# Design review: a minibinder against a RidA family protein from Devosia

This site poses a mixed chemical problem. Much of it is hydrophobic, built from strand and helix residues that a binder must cover with well-fitted nonpolar side chains. Charged residues of both signs sit in the same site, so a binder also has to place its own charges with care. Exposed strand backbone offers hydrogen bonds to a binder strand laid alongside.

The target is a RidA family protein, and the binder is a 74-residue minibinder.

Target sequence: MTAPNRLNPPTLPNSEAIGYSQISITTGRLAFVSGQVAIMADGGLTPADIVSQTDLIIANLTEALKALEASPHDIAQIRIYVVDMTPVEVETVMRKMGEFLSGAKPSLTGIGVSALASPEFLLEIEMVVQLADRSAD

Starting binder sequence: MKLEEEKILNQEEALKKFEKYKKEKAVGLTFIPALVDGKDYLKFVIEDKDGNHYVFLFNRDDGLKEVRYKFLKN

A model of the two together, with the target as the first chain:
């Protein structure tokens, strides 16, 4: 099993046509990836703009997938938290996430929040990833 | 829930309302991609303390617009 099974009942909104799934069904082991903010492993400064922060967060998500030997298609769920959002900024975040997802359609939640762990963080992204089954025969 | 009317404001008016509701009224704010009348949008929903929802649609072609919904009562 190489990816979560997506279920999009016709009694729920048509999300598949616009890049996410209403339900993702998983089997086997799950990895819960801690929410990522714009902090690099090397401790570099957090940039002030949301576009640069999104790029750093995506780099961190990519490193997490690499450590799990997984691809974006293995992602079951994504949650995105944004501080003091504007429509243009969120559109930019979502477009970059779409590029990262490479056609994967995980379940998705987007929420505006009043603050994150530190005032310089403008967004945080967490994901749940289905791991490959070792008994794949 | 049924649409009472779709109200499309000019860009300046819609953005002013979005910012006002975000700063002055919001106790909840969500966003999700949405397909409306065959077009792709981001849908933003602002909820105030009284449970009212203020819904905005955004895409690059149309900009930001407010839409309205009405729940039918029995």

No binding measurement stands behind anything here: the structures and the outcomes alike are computed.

In the starting model, binder F31 sat among target I80, V82, M85, V90, M94, G110 and I111. Binder P33 met I18, Y20, M94 and L108, while F18, F44, F58 and L64 all contacted P87. Binder K22 formed a salt bridge with D84, and R60 formed one with E91. Binder L29 and F31 paired through their backbones with G112 and G110. This design was the first template.

## Trial 1: L35K/F58V

Trial 1 combined two mutations, L35K on strand 2 and F58V on strand 4. The predicted effect was strongly negative, and the template stayed as it was. L35 had rested against target I18, and F58 had covered P87, V88 and E91. With both changed, the model gave no trustworthy placement of the binder, so the new contacts cannot be read. A likely reason is that lysine brought a charge to a spot where leucine had met a nonpolar isoleucine, but this trial alone could not separate the two mutations.

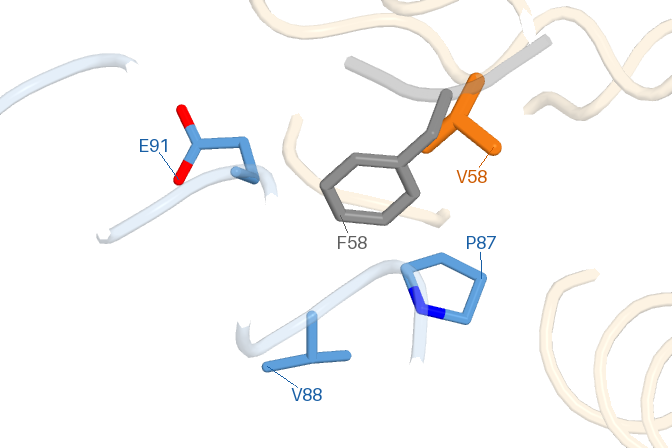
F58V on the binder, with the old side chain in gray, the new one in orange and target residues P87, V88 and E91 in blue. The close-ups each come from a single predicted structure, whose polar contacts are dashed; the discussion ignores those that don't recur across predictions.

## Trial 2: F58V

Trial 2 made F58V alone. The predicted effect was positive, and V58 entered the template. This also shifted suspicion for the previous result towards L35K, at least when paired with F58V.

The smaller valine kept only a marginal contact with P87 and lost those with V88 and E91. Elsewhere, F18 gained M85, L35 gained N14, and L64 exchanged P87 for V88. Binder R60 no longer sat close to the like-charged R95. These mixed changes do not clearly explain the gain.

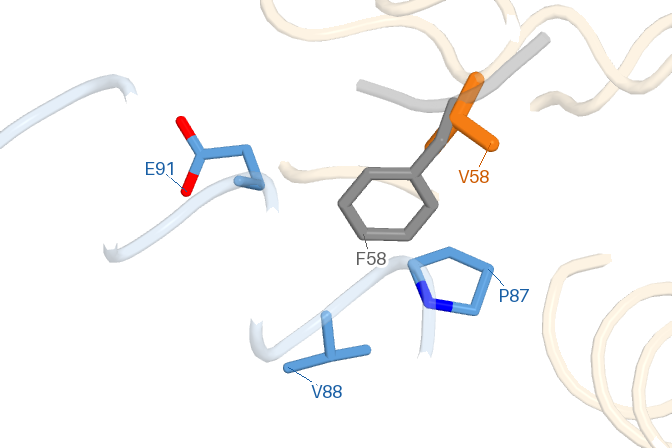
F58V on the binder, near target residues P87, V88 and E91.

## Trial 3: L72Y

Trial 3 replaced L72, on strand 5, with tyrosine. The predicted effect was neutral, so the template was unchanged. Neither side chain had a steady contact with the target, which fits the absence of a visible change.

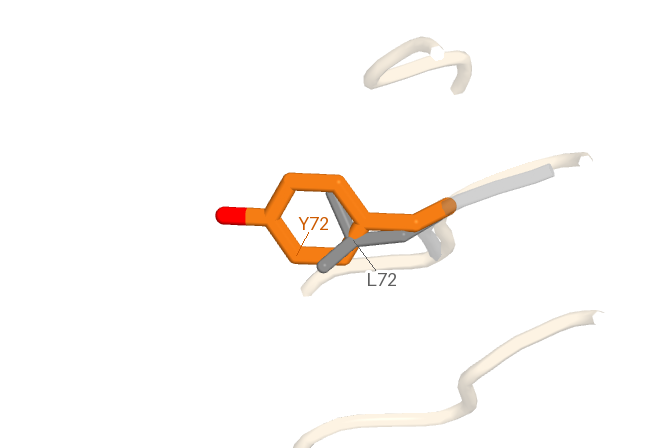
L72Y on the binder, with no target residue close enough to be drawn.

## Trial 4: K22R/R60K

Trial 4 swapped one basic residue for another at two positions: K22R on helix 1 and R60K in a loop. The predicted effect was negative, and the template stood.

R22 did what K22 had done, keeping the salt bridge with D84 and the side-chain hydrogen bond to the backbone of M85, and it also lay against D84. K60, however, had no steady contact, whereas R60 had both touched E91 and formed a salt bridge with it. L64 lost E91 too. The missing salt bridge is a plausible cause, though the two mutations were not tested apart.

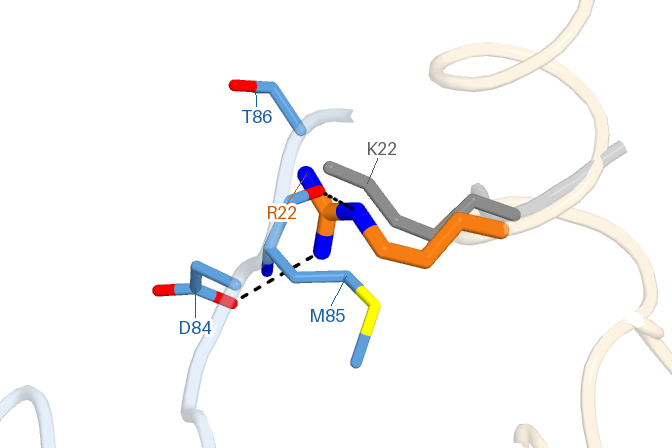
K22R on the binder, near target residues D84, M85 and T86.

## Trial 5: F18M/F31S/F44Y

Trial 5 changed three aromatic residues: F18M on helix 1, F31S on strand 2 and F44Y on strand 3. The predicted effect was strongly negative; the template did not change.

Before, F18 had covered M85 and P87, F44 had covered M85, P87 and V90, and F31 had filled the large nonpolar pocket running from I80 to I111. Afterwards the predicted complex was too uncertain to interpret. Serine is small and polar, so it probably left that pocket poorly filled, but the blame cannot be divided among three mutations.

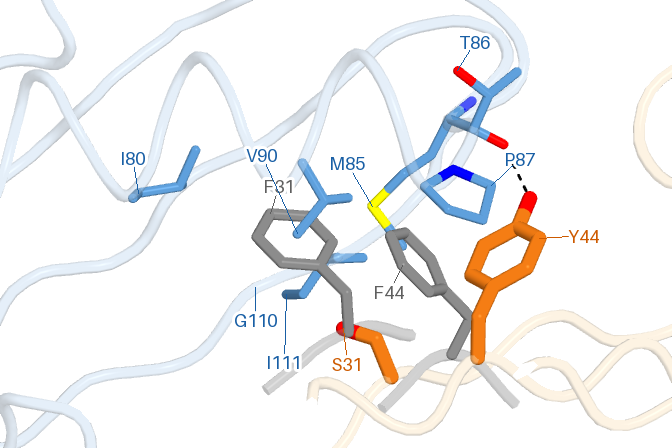
F31S and F44Y on the binder, near target residues I80, M85, T86, P87, V90, G110 and I111.

## Trial 6: E19D

Trial 6 shortened an acidic side chain on helix 1 with E19D. The predicted effect was neutral, and E19 stayed in the template. E19 had been close to D84, a target residue of the same charge; D19 had no steady contact. Easing that mild repulsion, if it mattered at all, did not visibly change the prediction.

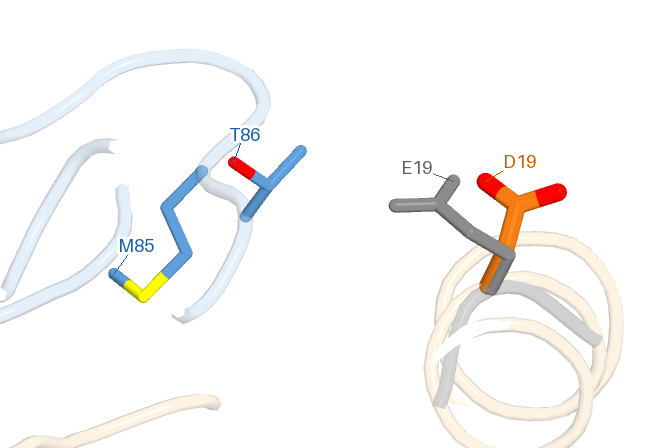
E19D on the binder, near target residues M85 and T86.

## Trial 7: F18Y/E19A/R60T

Trial 7 joined F18Y and E19A on helix 1 with R60T in the loop. The predicted effect was negative, leaving the template in place.

Y18 still met P87 but lost M85. A19 made no steady contact. T60 only grazed E91, and the salt bridge was gone, as expected for an uncharged side chain. Losses spread further: L29 and F44 both left M85, and F31 left I111. The lost charge pair may have contributed, but no single mutation can be held responsible.

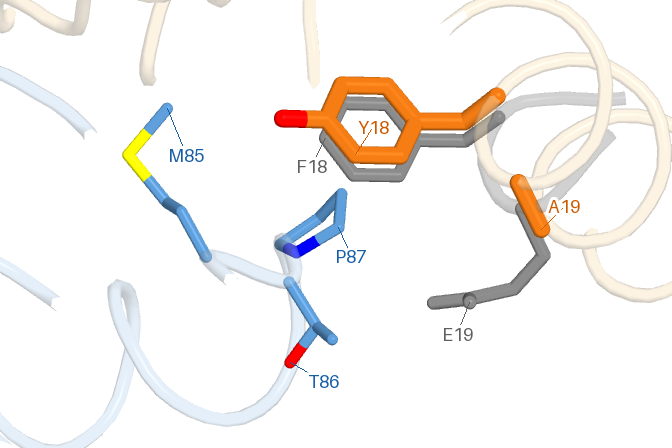
F18Y and E19A on the binder, near target residues M85, T86 and P87.

## Trial 8: E19K/P33F

Trial 8 paired E19K on helix 1 with P33F on strand 2. The predicted effect was strongly negative, and the template was kept.

P33 had nestled among I18, Y20, M94 and L108, with a hydrogen bond from its backbone to Y20. E19 had only its unfavorable proximity to D84. No reliable arrangement emerged for the double mutant. Phenylalanine is much bulkier than proline and may not have fitted among those four residues, although E19K was never tested separately.

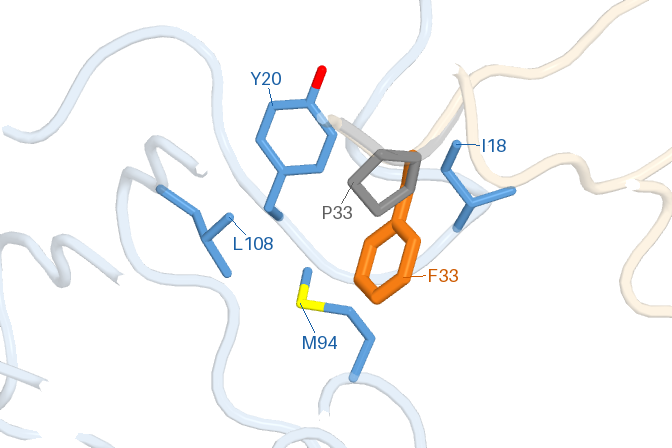
P33F on the binder, near target residues I18, Y20, M94 and L108.

## Trial 9: F18Q/F31S

Trial 9 placed polar side chains at two aromatic positions, F18Q and F31S. The predicted effect was strongly negative, with no change to the template. Again the model could not place the binder with confidence, so the contacts of Q18 and S31 are unknown. As in trial 5, the likely problem is the loss of nonpolar bulk, but F31S had once more come with a change at position 18.

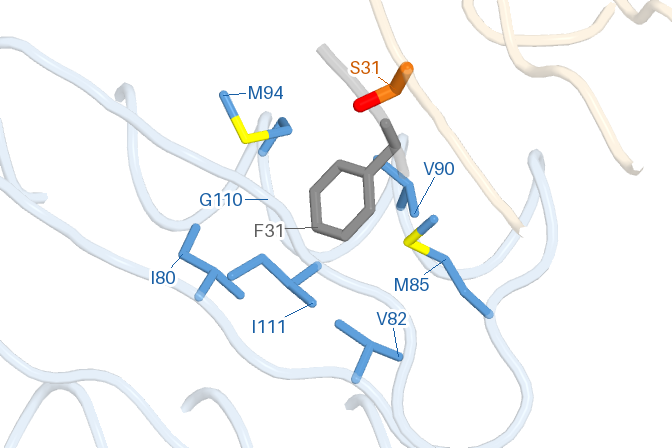
F31S on the binder, near target residues I80, V82, M85, V90, M94, G110 and I111.

## Trial 10: L15I/L64Y

Trial 10 combined L15I on helix 1 with L64Y in a loop. The predicted effect was negative, and the template remained.

L15 had touched P87; I15 had no steady contact. L64 had covered V88 and E91, while Y64 held only V88. R60, though unmutated, lost its salt bridge with E91. The weaker hold around P87 and E91 fits the outcome, without showing which mutation caused it.

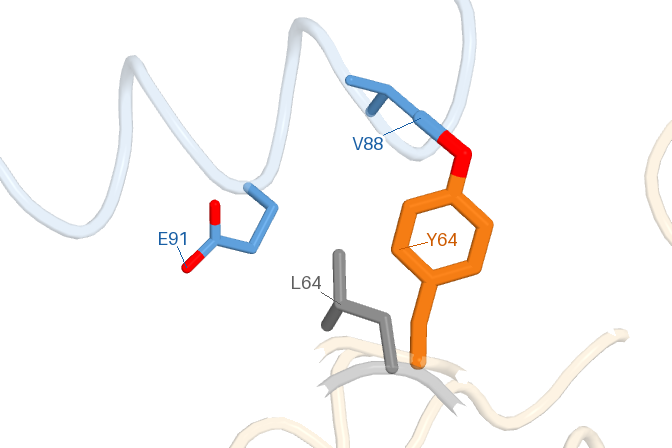
L64Y on the binder, near target residues V88 and E91.

## Trial 11: L35M/L42M/R60K

Trial 11 made L35M, L42M and R60K together. The predicted effect was negative, so none was carried forward.

M35 kept I18 and exchanged N14 for A17. M42 kept V90 and M94 but lost E91. K60 lost E91 altogether and made only a slight contact with I18. Among unchanged residues, P33 lost M94 and L64 lost E91. Three binder residues had thus let go of E91, and the missing charge pair is one plausible reason for the decline.

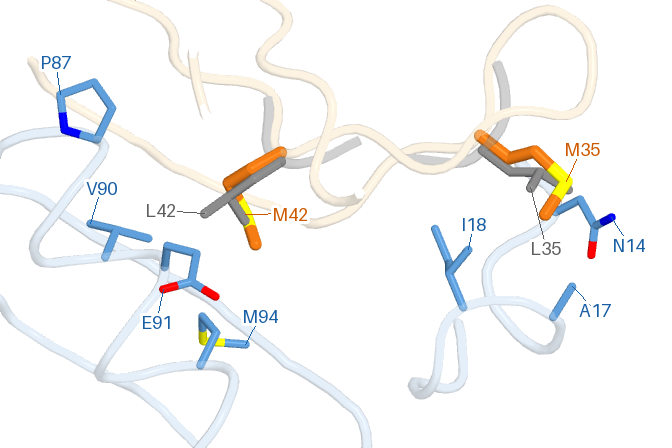
L42M and L35M on the binder, near target residues N14, A17, I18, P87, V90, E91 and M94.

## Trial 12: K22Q/L42V/L64I

Trial 12 brought together K22Q, L42V and L64I. The predicted effect was strongly negative, and the template held.

Q22 kept the side-chain hydrogen bond to the backbone of M85 and rested against that residue, but being neutral it could not form the salt bridge with D84. V42 kept E91 and M94 but lost V90; I64 had no steady contact. L35 also lost N14, and D40 lost I18. The loss of charge at position 22 probably hurt, but its share cannot be separated from the loss of nonpolar cover.

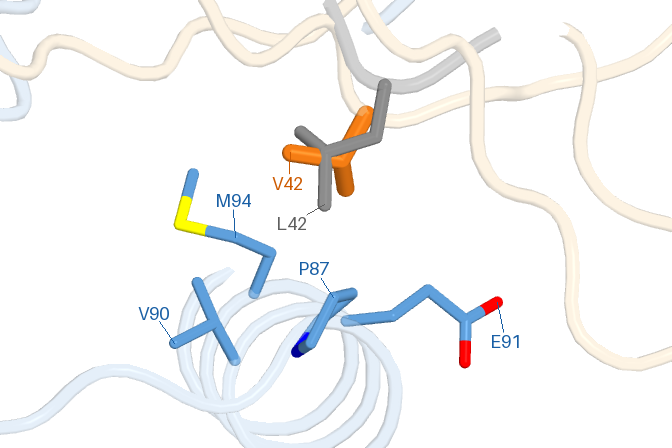
L42V on the binder, near target residues P87, V90, E91 and M94.

## Trial 13: L29I/D40N

Trial 13 paired L29I on strand 2 with D40N on strand 3. The predicted effect was positive, and both mutations joined the template.

I29 kept its contact with M85 and its backbone pairing with G112, losing only side-chain contact with G112. N40 still rested against I18, as D40 had. Replacing a charged side chain with a neutral one beside isoleucine may have helped, though L29I could equally account for the gain.

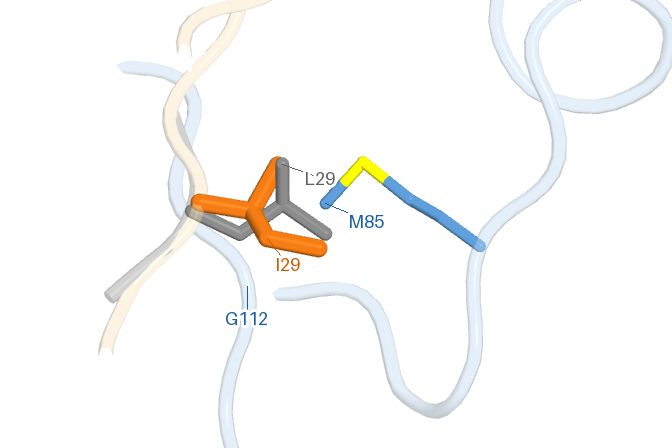
L29I on the binder, near target residues M85 and G112.

## Trial 14: E4I/V58F/L72Y

Trial 14 combined E4I on strand 1, V58F on strand 4 and L72Y on strand 5. The predicted effect was positive, and all three entered the template.

I4 and Y72 had no steady contact with the target, like the residues they replaced. F58, the residue originally at that position, made firmer contact with P87 than V58 had. R60 gained a backbone hydrogen bond to R95 but again sat close to its like charge, and L42 lost M94. The larger aromatic surface against P87 may have helped, yet F58V had also been positive in an earlier background, so the preference at 58 seems to depend on context.

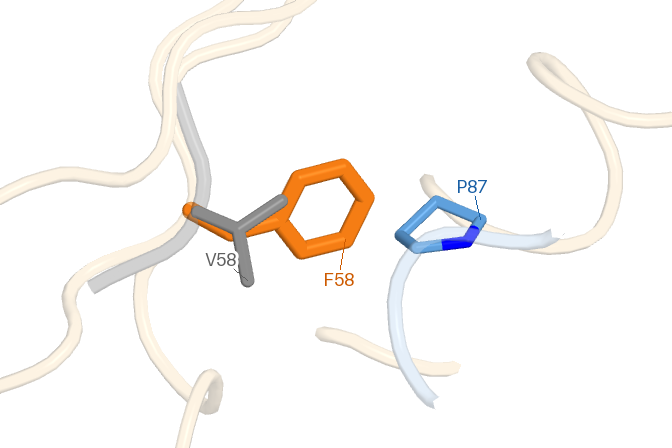
V58F on the binder, near target residue P87.

## Trial 15: I29F/F31W/R60K

Trial 15 enlarged two strand 2 residues with I29F and F31W, and added R60K. The predicted effect was strongly negative, and the template was retained.

F29 and W31 kept their backbone pairing with G112 and G110. F29 reached V82 and G112 but lost M85; W31 also lost M85 while keeping its other neighbors, and the unchanged F44 lost it as well. K60 still touched E91, but without the salt bridge or the backbone hydrogen bond to R95. The bulkier rings may have fitted poorly around M85, though R60K clouds the reading.

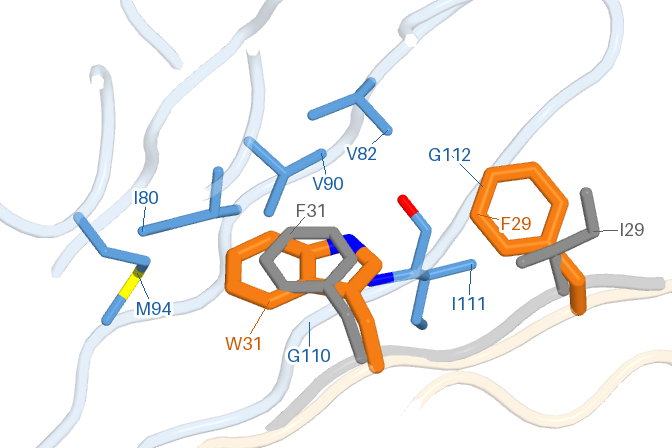
F31W and I29F on the binder, near target residues I80, V82, V90, M94, G110, I111 and G112.

## Trial 16: F31Y/L35I

Trial 16 made F31Y and L35I, both on strand 2. The predicted effect was strongly negative, and the template did not change.

Y31 gained a side-chain hydrogen bond to the backbone of I80 and kept most of its surroundings, but lost M94. I35 kept I18 and lost N14. Tyrosine's added hydroxyl may be costly to bury in so nonpolar a pocket; the modest contact losses alone do not explain so large a drop.

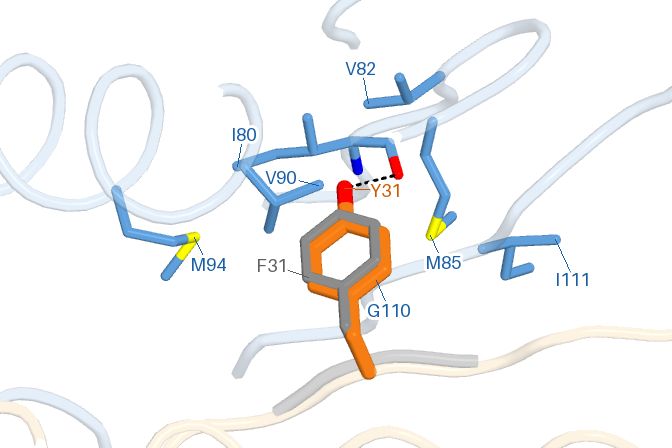
F31Y on the binder, near target residues I80, V82, M85, V90, M94, G110 and I111.

## The final design

The best design was the one from trial 14. It differed from the start by E4I, L29I, D40N and L72Y, with position 58 back to phenylalanine. Taken together, the predicted effect relative to the start was strongly positive.

Final binder sequence: MKLIEEKILNQEEALKKFEKYKKEKAVGITFIPALVDGKNYLKFVIEDKDGNHYVFLFNRDDGLKEVRYKFYKN

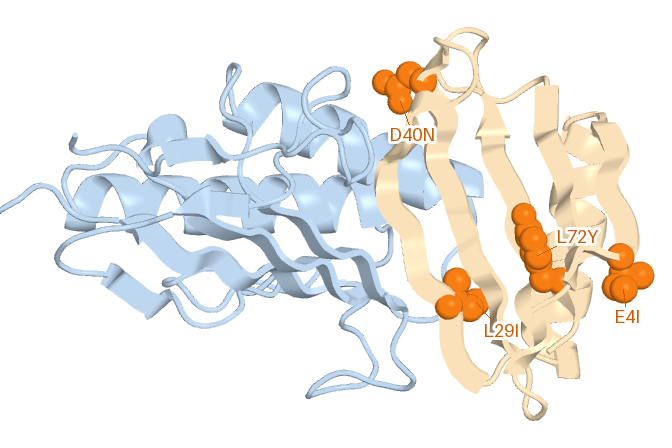
The whole final complex, with the target in pale blue, the binder in pale orange and the side chains that differ from the start as orange spheres.

## What this target wants from a binder

The predictions favor a nonpolar core centered on F31, which fills the pocket lined by I80, V82, M85, V90, M94, G110 and I111. Serine, tryptophan and tyrosine there all appeared in strongly negative trials, though never alone. P33 suits the neighboring patch of I18, Y20, M94 and L108; phenylalanine, tried once alongside E19K, did not do well.

Around that core, the predictions favor phenylalanine at 18 and 44 and leucine at 15, 35, 42 and 64. Every substitution tried at these positions came in a negative combination. The case against lysine at 35 is the clearest, because its partner F58V was positive alone. Isoleucine at 29 was favored together with asparagine at 40, whereas phenylalanine at 29 appeared only in a negative trial.

Charge matters at two places. Lysine at 22 pairs with D84; arginine preserved that pairing in the model, while glutamine lost it. Arginine at 60 pairs with E91, and neither lysine nor threonine kept the salt bridge. All these swaps were tested in company, so their separate costs remain uncertain.

Position 58 accepted either valine or phenylalanine, depending on background. E19D and L72Y were neutral alone, so those positions look like poor places to seek large gains. What the predictions advise against is polar or charged side chains in the nonpolar core, extra bulk at 29, 31 or 33, and giving up the charge pairs with D84 and E91.